Minibinder designs against a Mop domain-containing protein

The target is a Mop domain-containing protein from a Gemmatimonadota bacterium.

Target sequence: MTPENLFRVDLPAGDGVKTVRVGSIALVVMTDRTGPAVVAVPPTDIFVSREPLPSSARNVFKGRVTGMAIEHRGAGVHVRADMGGVELVAAVTAEAAQDLALNPGGAVVFSFKATAVQVF

Starting binder sequence: SDEEENEKLKLLLIALIEMLIRLLKKVKDPKDKKLVKKYIKRLEALENAEKVDEKEAEKTIKEAKKVVEEMASKYKGDIKRPAKFFRYVANR

Backbone model:
């Protein structure tokens, strides 16, 4: 029973859009919180593409698929990817996974808004 | 590894505790406040252990989810967003 995309962080001072390091990647987060916190990115808020696409998303990470799993209760697919040593999981429809030809070892881009990052 | 899974479970507990603290601010009825505080304390005890008791954590999280759903039903619009995120965190 472990959730996906949870990271322990130390949020920098300031209000608004901030950058925080998680291992080798930098997350862009919108928050007025400072100091130790846990951040979460819901897998359903992650856009998945083969190449970077123009968008309002401030978090754009290129990586490789490390695994795929069918959601237990639905037709969705959890796509696991290595983003420079940090694992992220996105949830997409089976049709999207098929249309994008996602497979282990394949290149993938995960994109999400700063506001999609939840702070605890 | 067991150490990595224990750390991930602690992160989950921290997130759930914070969500319950936020929920507590929106709950008005003293009986409901007491119930939410009970689960905050139980989750804190689990998080503070060197190794999280996985069975007790699973049980406590399941019970806390029901409490959040009950509060979301009772307090509707004020709690809808916290309840949605609690379900994401609790269910994976």
């Amino acid at each position: 029973m472990t959730p996906e995309n949870l990271f322990r962080v130390d949020l920098p001072a300031g209000d608004g859009v901030k950058t925080v390091r998680v291992g080798s990647i930098a997350l862009v987060v919108m928050t007025d919180r400072t100091g130790p916190a846990v951040v979460a990115v819901p897998p359903t808020d992650i856009f998945v593409s083969r190449e970077p696409l123009p968008s309002s998303a401030r978090n754009v990470f290129k990586g490789r698929v490390t695994g795929m799993a069918i959601e237990h209760r639905g037709a969705g697919v959890h796509v696991r990817a290595d983003m420079g040593g940090v694992e992220l999981v996105a949830a997409v429809t089976a049709e999207a996974a098929q249309d994008l030809a996602l497979n282990p070892g394949g290149a993938v881009v995960f994109s999400f808004k700063a506001t999609a990052v939840q702070v605890f | 590894s067991d150490e990595e899974e224990n750390e991930k479970l602690k992160l989950l507990l921290i997130a759930l505790i914070e969500m319950l603290i936020r929920l507590l601010k929106k709950v008005k009825d003293p009986k409901d406040k007491k119930l939410v505080k009970k689960y905050i304390k139980r989750l804190e005890a689990l998080e503070n252990a060197e190794k999280v008791d996985e069975k007790e954590a699973e049980k406590t999280i399941k019970e806390a989810k029901k409490v959040v759903e009950e509060m979301a039903s009772k307090y509707k619009g004020d709690i809808k967003r916290p309840a949605k995120f609690f379900r994401y965190v609790a269910n994976r």

All structures and binding effects described here are computed, and however reasonable they look, none has been measured.

1. M19I/R22S gives a large predicted loss against the starting design, the first baseline. In the binder's first helix, Met19 lies against target Phe120, while Arg22 hydrogen-bonds to the backbone of target Val119 despite the like charge of nearby Arg33. The candidate cannot be placed reliably on the target. Serine is probably too short to reach that backbone, and isoleucine may fit the ring less well, but their effects cannot be separated.

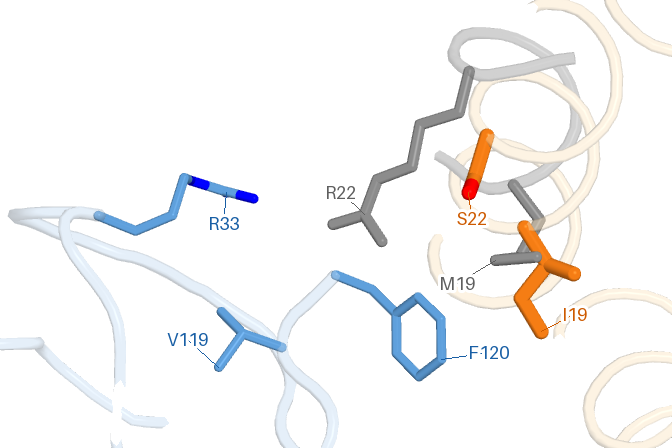
R22S and M19I near target Arg33, Val119 and Phe120, with old side chains gray, new ones orange and target residues blue. Dashes in these pictures mark polar contacts in a single prediction; some don't hold up in repeat predictions, and the text doesn't count them.

2. With L11Y, predicted affinity is lower, and the baseline stays. Binder Leu11, also in the first helix, rests on a largely nonpolar patch formed by target Leu6, Phe7, Arg8 and Val38. With tyrosine, the binder's position becomes uncertain, suggesting that a long, rigid ring with a polar tip fits this patch poorly.

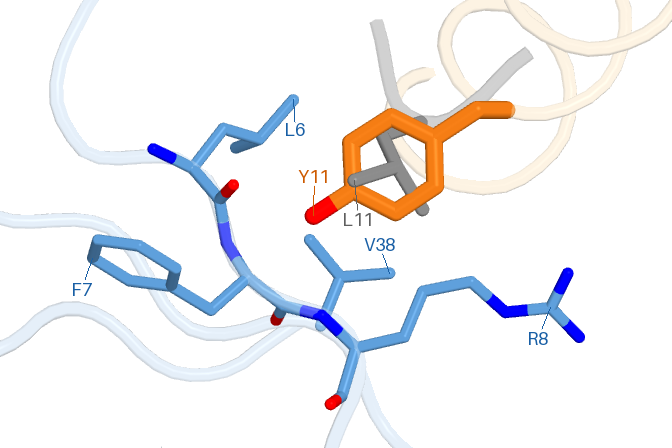
L11Y beside target Leu6, Phe7, Arg8 and Val38.

3. E5R/R81G brings a predicted gain and becomes the baseline. Binder Glu5 only grazes target Thr2, as loop residue Arg81 does target Gln118, and neither replacement makes a lasting contact. Elsewhere, binder Lys84 gains a salt bridge with target Asp45, and Arg92 meets and hydrogen-bonds to target His78, while Phe85 leaves target Gln118. The benefit seems indirect, perhaps from altered charge or a more flexible loop, and cannot be assigned to either edit.

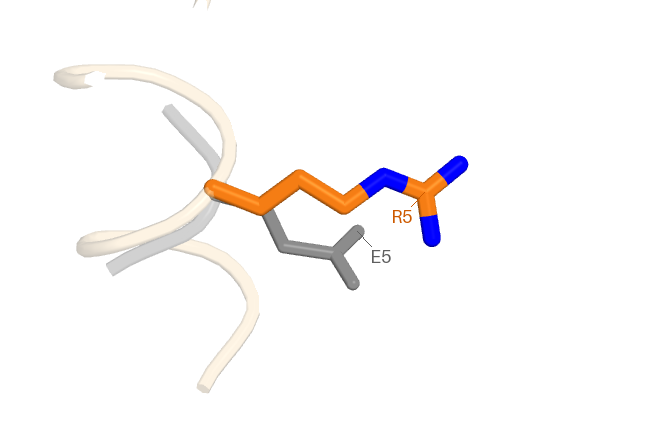
E5R, with no target residue near enough to be drawn.

4. E18H leaves predicted affinity essentially unchanged and is not kept. Histidine lies against target Phe120 just as the binder's glutamate does, and binder Glu58 picks up contact with target Met1. Position 18 appears to supply surface for the ring to rest on, with little need for a negative charge.

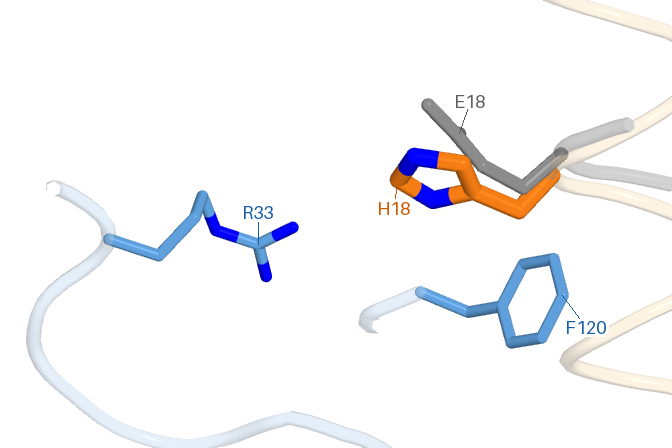
E18H with target Arg33 and Phe120.

5. For K8L/R92K the result is a predicted loss, so both edits are dropped. Binder Leu8 makes fuller contact with target Pro3 than the lysine does. At the binder's C-terminus, Lys92 still touches target His78 and pairs with Glu71, but gives up arginine's salt bridge to Glu4 and hydrogen bond to His78. Those polar contacts may outweigh the new ones, although the edit at position 8 could equally be responsible.

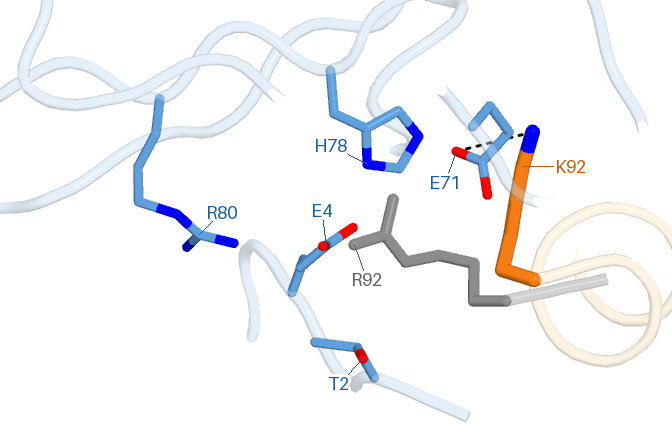
R92K among target Thr2, Glu4, Glu71, His78 and Arg80.

6. Predicted affinity is higher with Y88W/R92Y, and the pair enters the baseline. In the binder's fourth helix, Tyr88 touches target Pro43, whereas tryptophan spreads across Ala40, Val41, Pro42 and Pro43. Binder Tyr92 exchanges the salt bridge for hydrogen bonds to target Glu4 and the Thr2 backbone, lies along Thr2, Pro3, Glu4 and His78, and removes a positive charge from beside Arg80. Aromatic faces generally suit proline-rich surfaces, so broader coverage is a plausible explanation, with the credit unresolved between the edits.

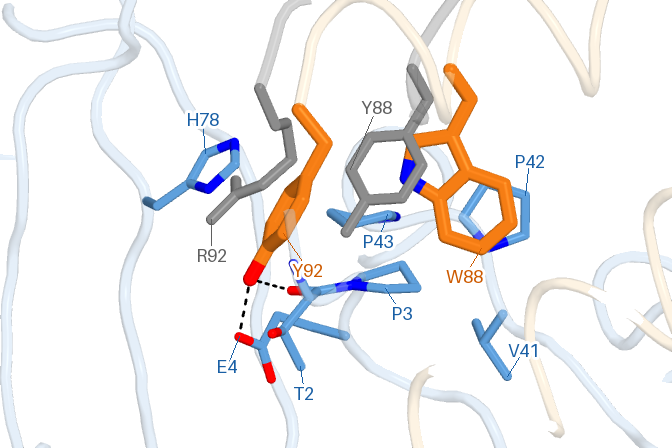
R92Y and Y88W with target Thr2, Pro3, Glu4, Val41, Pro42, Pro43 and His78.

7. L11I produces a predicted loss and is set aside. The binder's isoleucine keeps target Leu6, Arg8 and Val38 but no longer reaches Phe7, and a new contact between binder Trp88 and target Leu6 does not compensate. Isoleucine matches leucine in size but branches closer to the backbone. Together with the tyrosine result, this suggests that the patch selects for shape as well as hydrophobicity.

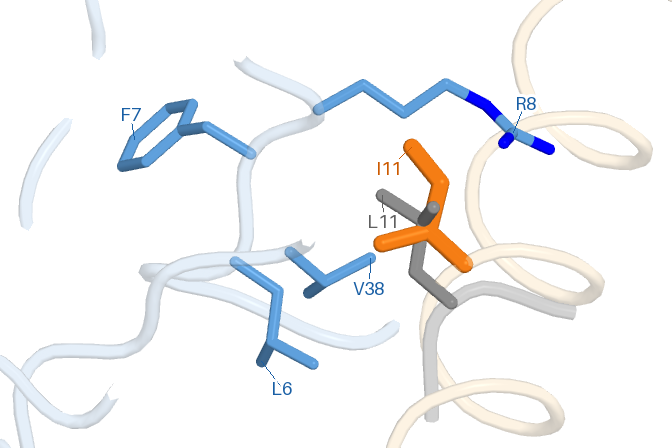
L11I against target Leu6, Phe7, Arg8 and Val38.

8. Predicted affinity is far lower for K8T/F85V, and the baseline is retained. Binder Lys8 only brushes target Thr2, while Phe85, in the fourth helix, rests against target Phe120. No dependable binding arrangement emerges for the candidate. Valine removes an aromatic contact, and both new residues are β-branched, which helices tend to disfavor. Either effect could contribute.

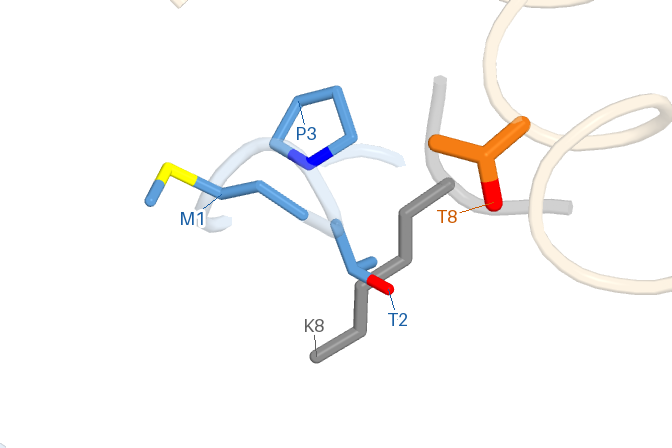
K8T near target Met1, Thr2 and Pro3.

9. E58W makes no appreciable predicted difference and is not carried forward. From the binder's third helix, tryptophan settles against target Met1, which the glutamate scarcely reaches. Binder Trp88 gains target Glu4 but loses Val41, Ile61 loses target Met1, and Arg5 loses a hydrogen bond it has acquired with target Thr2. The bigger side chain seems mainly to redistribute contacts around the target's N-terminus.

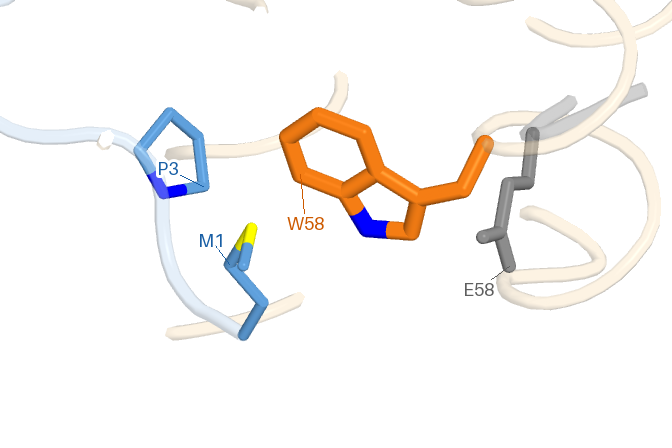
E58W next to target Met1 and Pro3.

10. F85Y yields a predicted gain and sets a new baseline. Where the binder's phenylalanine touches target Phe120, tyrosine lies among Glu4, Leu6, Ala40, Val41 and Pro42. It hydrogen-bonds to the Glu4 backbone and also makes a backbone hydrogen bond with Gln118. The added hydroxyl probably anchors the ring in this new position. Binder Lys8 now forms salt bridges with target Glu4 and Glu87, close to the like-charged Arg80. The gain comes even though binder Glu7 loses its salt bridge to target Arg8 and Leu11 slips off target Phe7 and Val38.

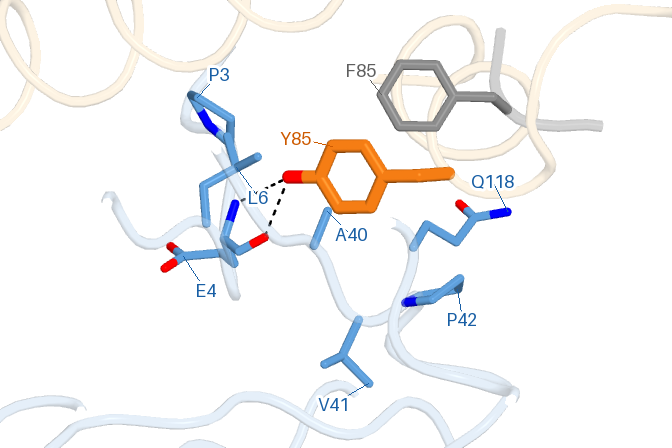
F85Y surrounded by target Pro3, Glu4, Leu6, Ala40, Val41, Pro42 and Gln118.

11. A large predicted loss follows R5M/L11Q, and neither edit is kept. In the baseline, binder Arg5 hydrogen-bonds to target Thr2 and the Met1 backbone, while Leu11 contacts target Leu6 and Arg8. The candidate has no well-defined placement. Methionine's side chain cannot donate those hydrogen bonds, and glutamine brings a polar amide to a hydrophobic patch, so either edit is a reasonable suspect.

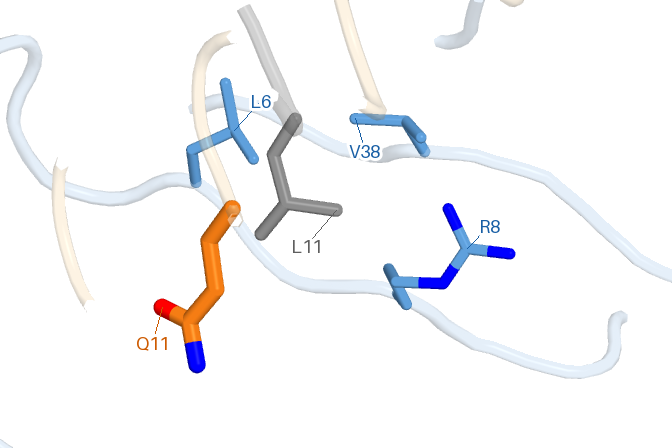
L11Q with target Leu6, Arg8 and Val38.

12. K8G/R22L makes predicted affinity much lower, leaving the baseline in place. Binder Lys8 touches target Pro3 and pairs with Glu4 and Glu87, and Arg22 reaches target Phe120 and the Val119 backbone. After the edits, the complex cannot be modelled with confidence. Glycine removes the salt bridges and may loosen the helix. Leucine would relieve repulsion from target Arg33 but, like serine earlier, cannot reproduce arginine's hydrogen bond. The individual costs remain unknown.

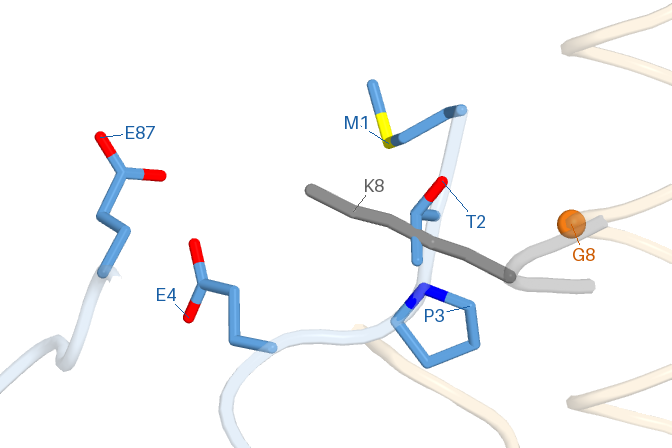
K8G near target Met1, Thr2, Pro3, Glu4 and Glu87.

13. The predicted loss from W88P is large, and tryptophan stays. In this baseline, binder Trp88 only skims target Thr44, and proline does little more at Pro42, so local contacts explain little. The binder shifts as a whole: Leu12 loses target Leu6, Ala15 loses Val38 and Ala83 loses Phe120, although Glu7 and Leu11 recover their earlier partners. Proline lacks the backbone NH needed for helical hydrogen bonding and probably distorts the fourth helix.

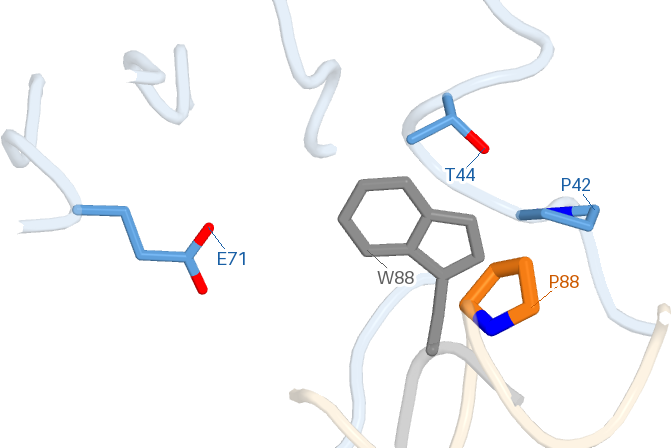
W88P beside target Pro42, Thr44 and Glu71.

14. I61T/Y92R raises predicted affinity, and this candidate becomes the baseline. In the binder's third helix, threonine retains only a trace of isoleucine's contact with target Met1. Binder Tyr92, by now only marginally in touch with target Thr2, reverts to an arginine that lies against His78. Binder Trp88 also reaches target His78, and Leu11 regains Phe7 and Val38, while Arg22 leaves Phe120. Improved seating may explain the gain, but neither edit is isolated. The preferred residue at position 92 seems to depend on its surroundings.

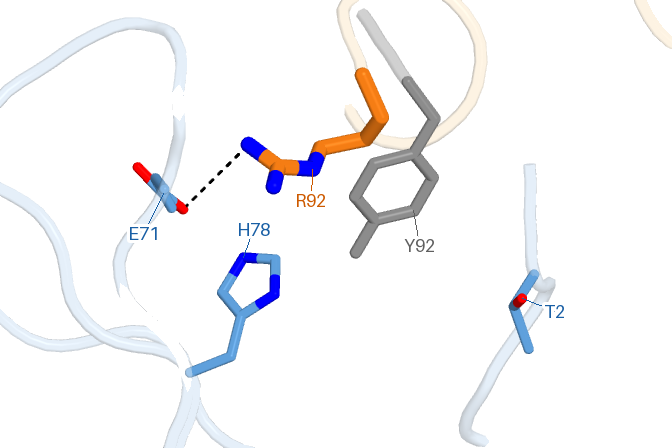
Y92R with target Thr2, Glu71 and His78.

15. With L11R/V89A, predicted affinity falls sharply, and the baseline stands. Binder Leu11 covers target Leu6, Phe7 and Val38, and Val89 in the fourth helix touches target Met1. The candidate finds no convincing position on the target. Arginine would put a charge on a nonpolar patch beside target Arg8, consistent with the other losses at position 11, though the shorter Ala89 may add to the cost.

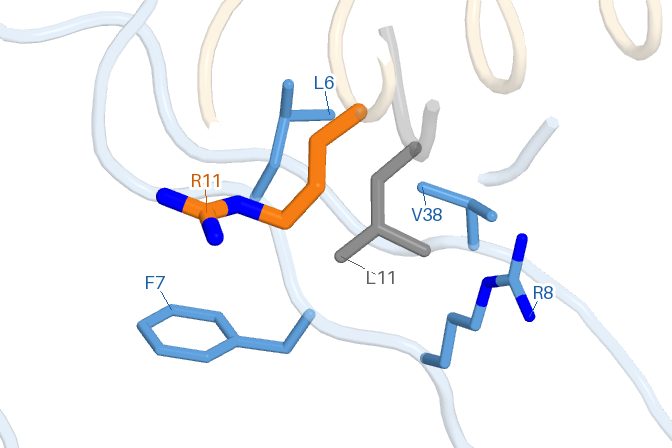
L11R facing target Leu6, Phe7, Arg8 and Val38.

16. A15S results in a large predicted loss and is discarded. Binder Ala15, in the first helix, touches both target Val38 and Phe120, whereas serine keeps only Phe120. Farther away, binder Arg5 loses target Thr2 and Lys8 loses its salt bridge to target Glu4. New contacts, from binder Arg22 and Tyr85 to target Phe120 and from Trp88 to Ala40, do not make up for this. A hydroxyl is probably costly in so close a nonpolar fit, and may disturb how the whole helix sits.

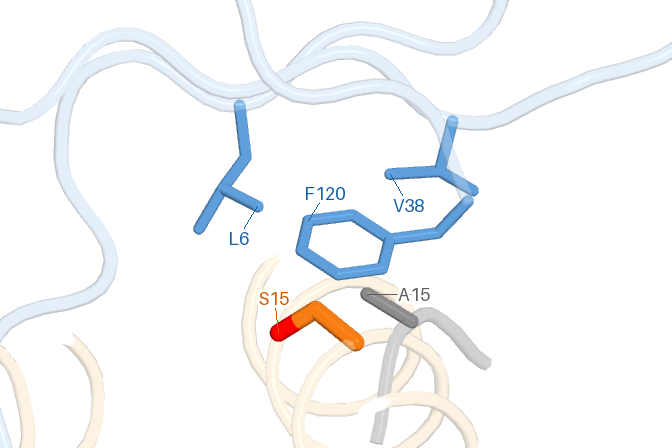
A15S with target Leu6, Val38 and Phe120.

17. Predicted affinity is much lower with R5T/Y85F, so the baseline is unchanged. Neither new binder residue holds a consistent contact. Arg5's hydrogen bonds to target Met1 and Thr2 disappear, as do Tyr85's contacts across Glu4, Leu6 and Ala40 to Pro42. Binder Lys8 also loses its salt bridges, although Arg92 forms one with target Glu4. The result agrees with the earlier benefit of the tyrosine hydroxyl, but R5T may share responsibility.

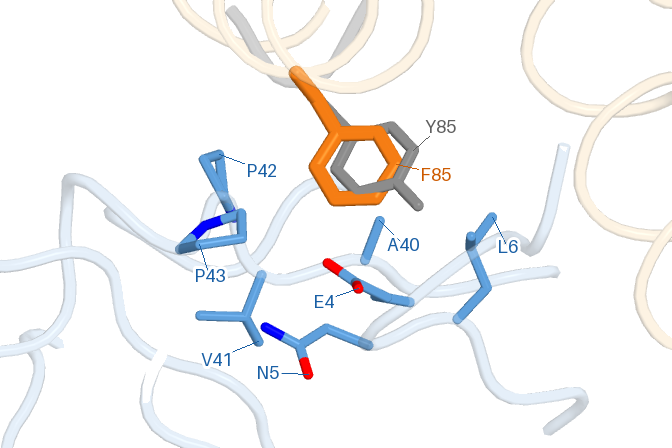
Y85F among target Glu4, Asn5, Leu6, Ala40, Val41, Pro42 and Pro43.

The best design overall is candidate 14, which carries E5R/I61T/R81G/F85Y/Y88W, with position 92 back at its original arginine. Its predicted affinity is far higher than that of the starting design, and its interface is modelled with confidence.

Final binder sequence: SDEERNEKLKLLLIALIEMLIRLLKKVKDPKDKKLVKKYIKRLEALENAEKVDEKEAEKTTKEAKKVVEEMASKYKGDIKGPAKYFRWVANR

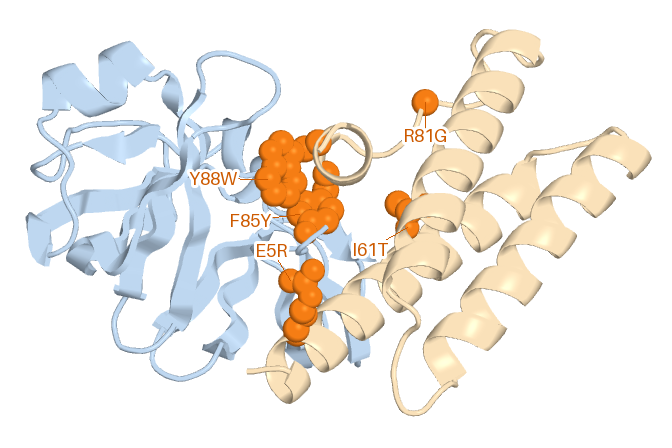
The whole final complex, with the target pale blue, the binder pale orange and side chains that differ from the start as orange spheres.

The predictions favor a binder whose first helix fits closely over target Leu6, Phe7, Val38 and Phe120. Binder position 11 does best as leucine and position 15 as alanine, with Leu12, Ile14 and Met19 extending that nonpolar face. In the fourth helix, the clearest preference is for Tyr85, whose ring lies by target Leu6 and Ala40 to Pro42 and whose hydroxyl probably holds the Glu4 backbone. Binder Trp88 and Arg92 cover target His78, and Lys84 pairs with target Asp45.

Long, basic side chains appear useful around this core: binder Arg5 for target Met1 and Thr2, Lys8 for Glu4 and Glu87, and Arg22 for the Val119 backbone. That evidence is weaker, since these positions change only alongside others. Positions 18 and 58 each accept an aromatic replacement without predicted benefit. The predictions argue against bulkier, β-branched or polar residues at binder position 11, a hydroxyl at 15 and proline at 88.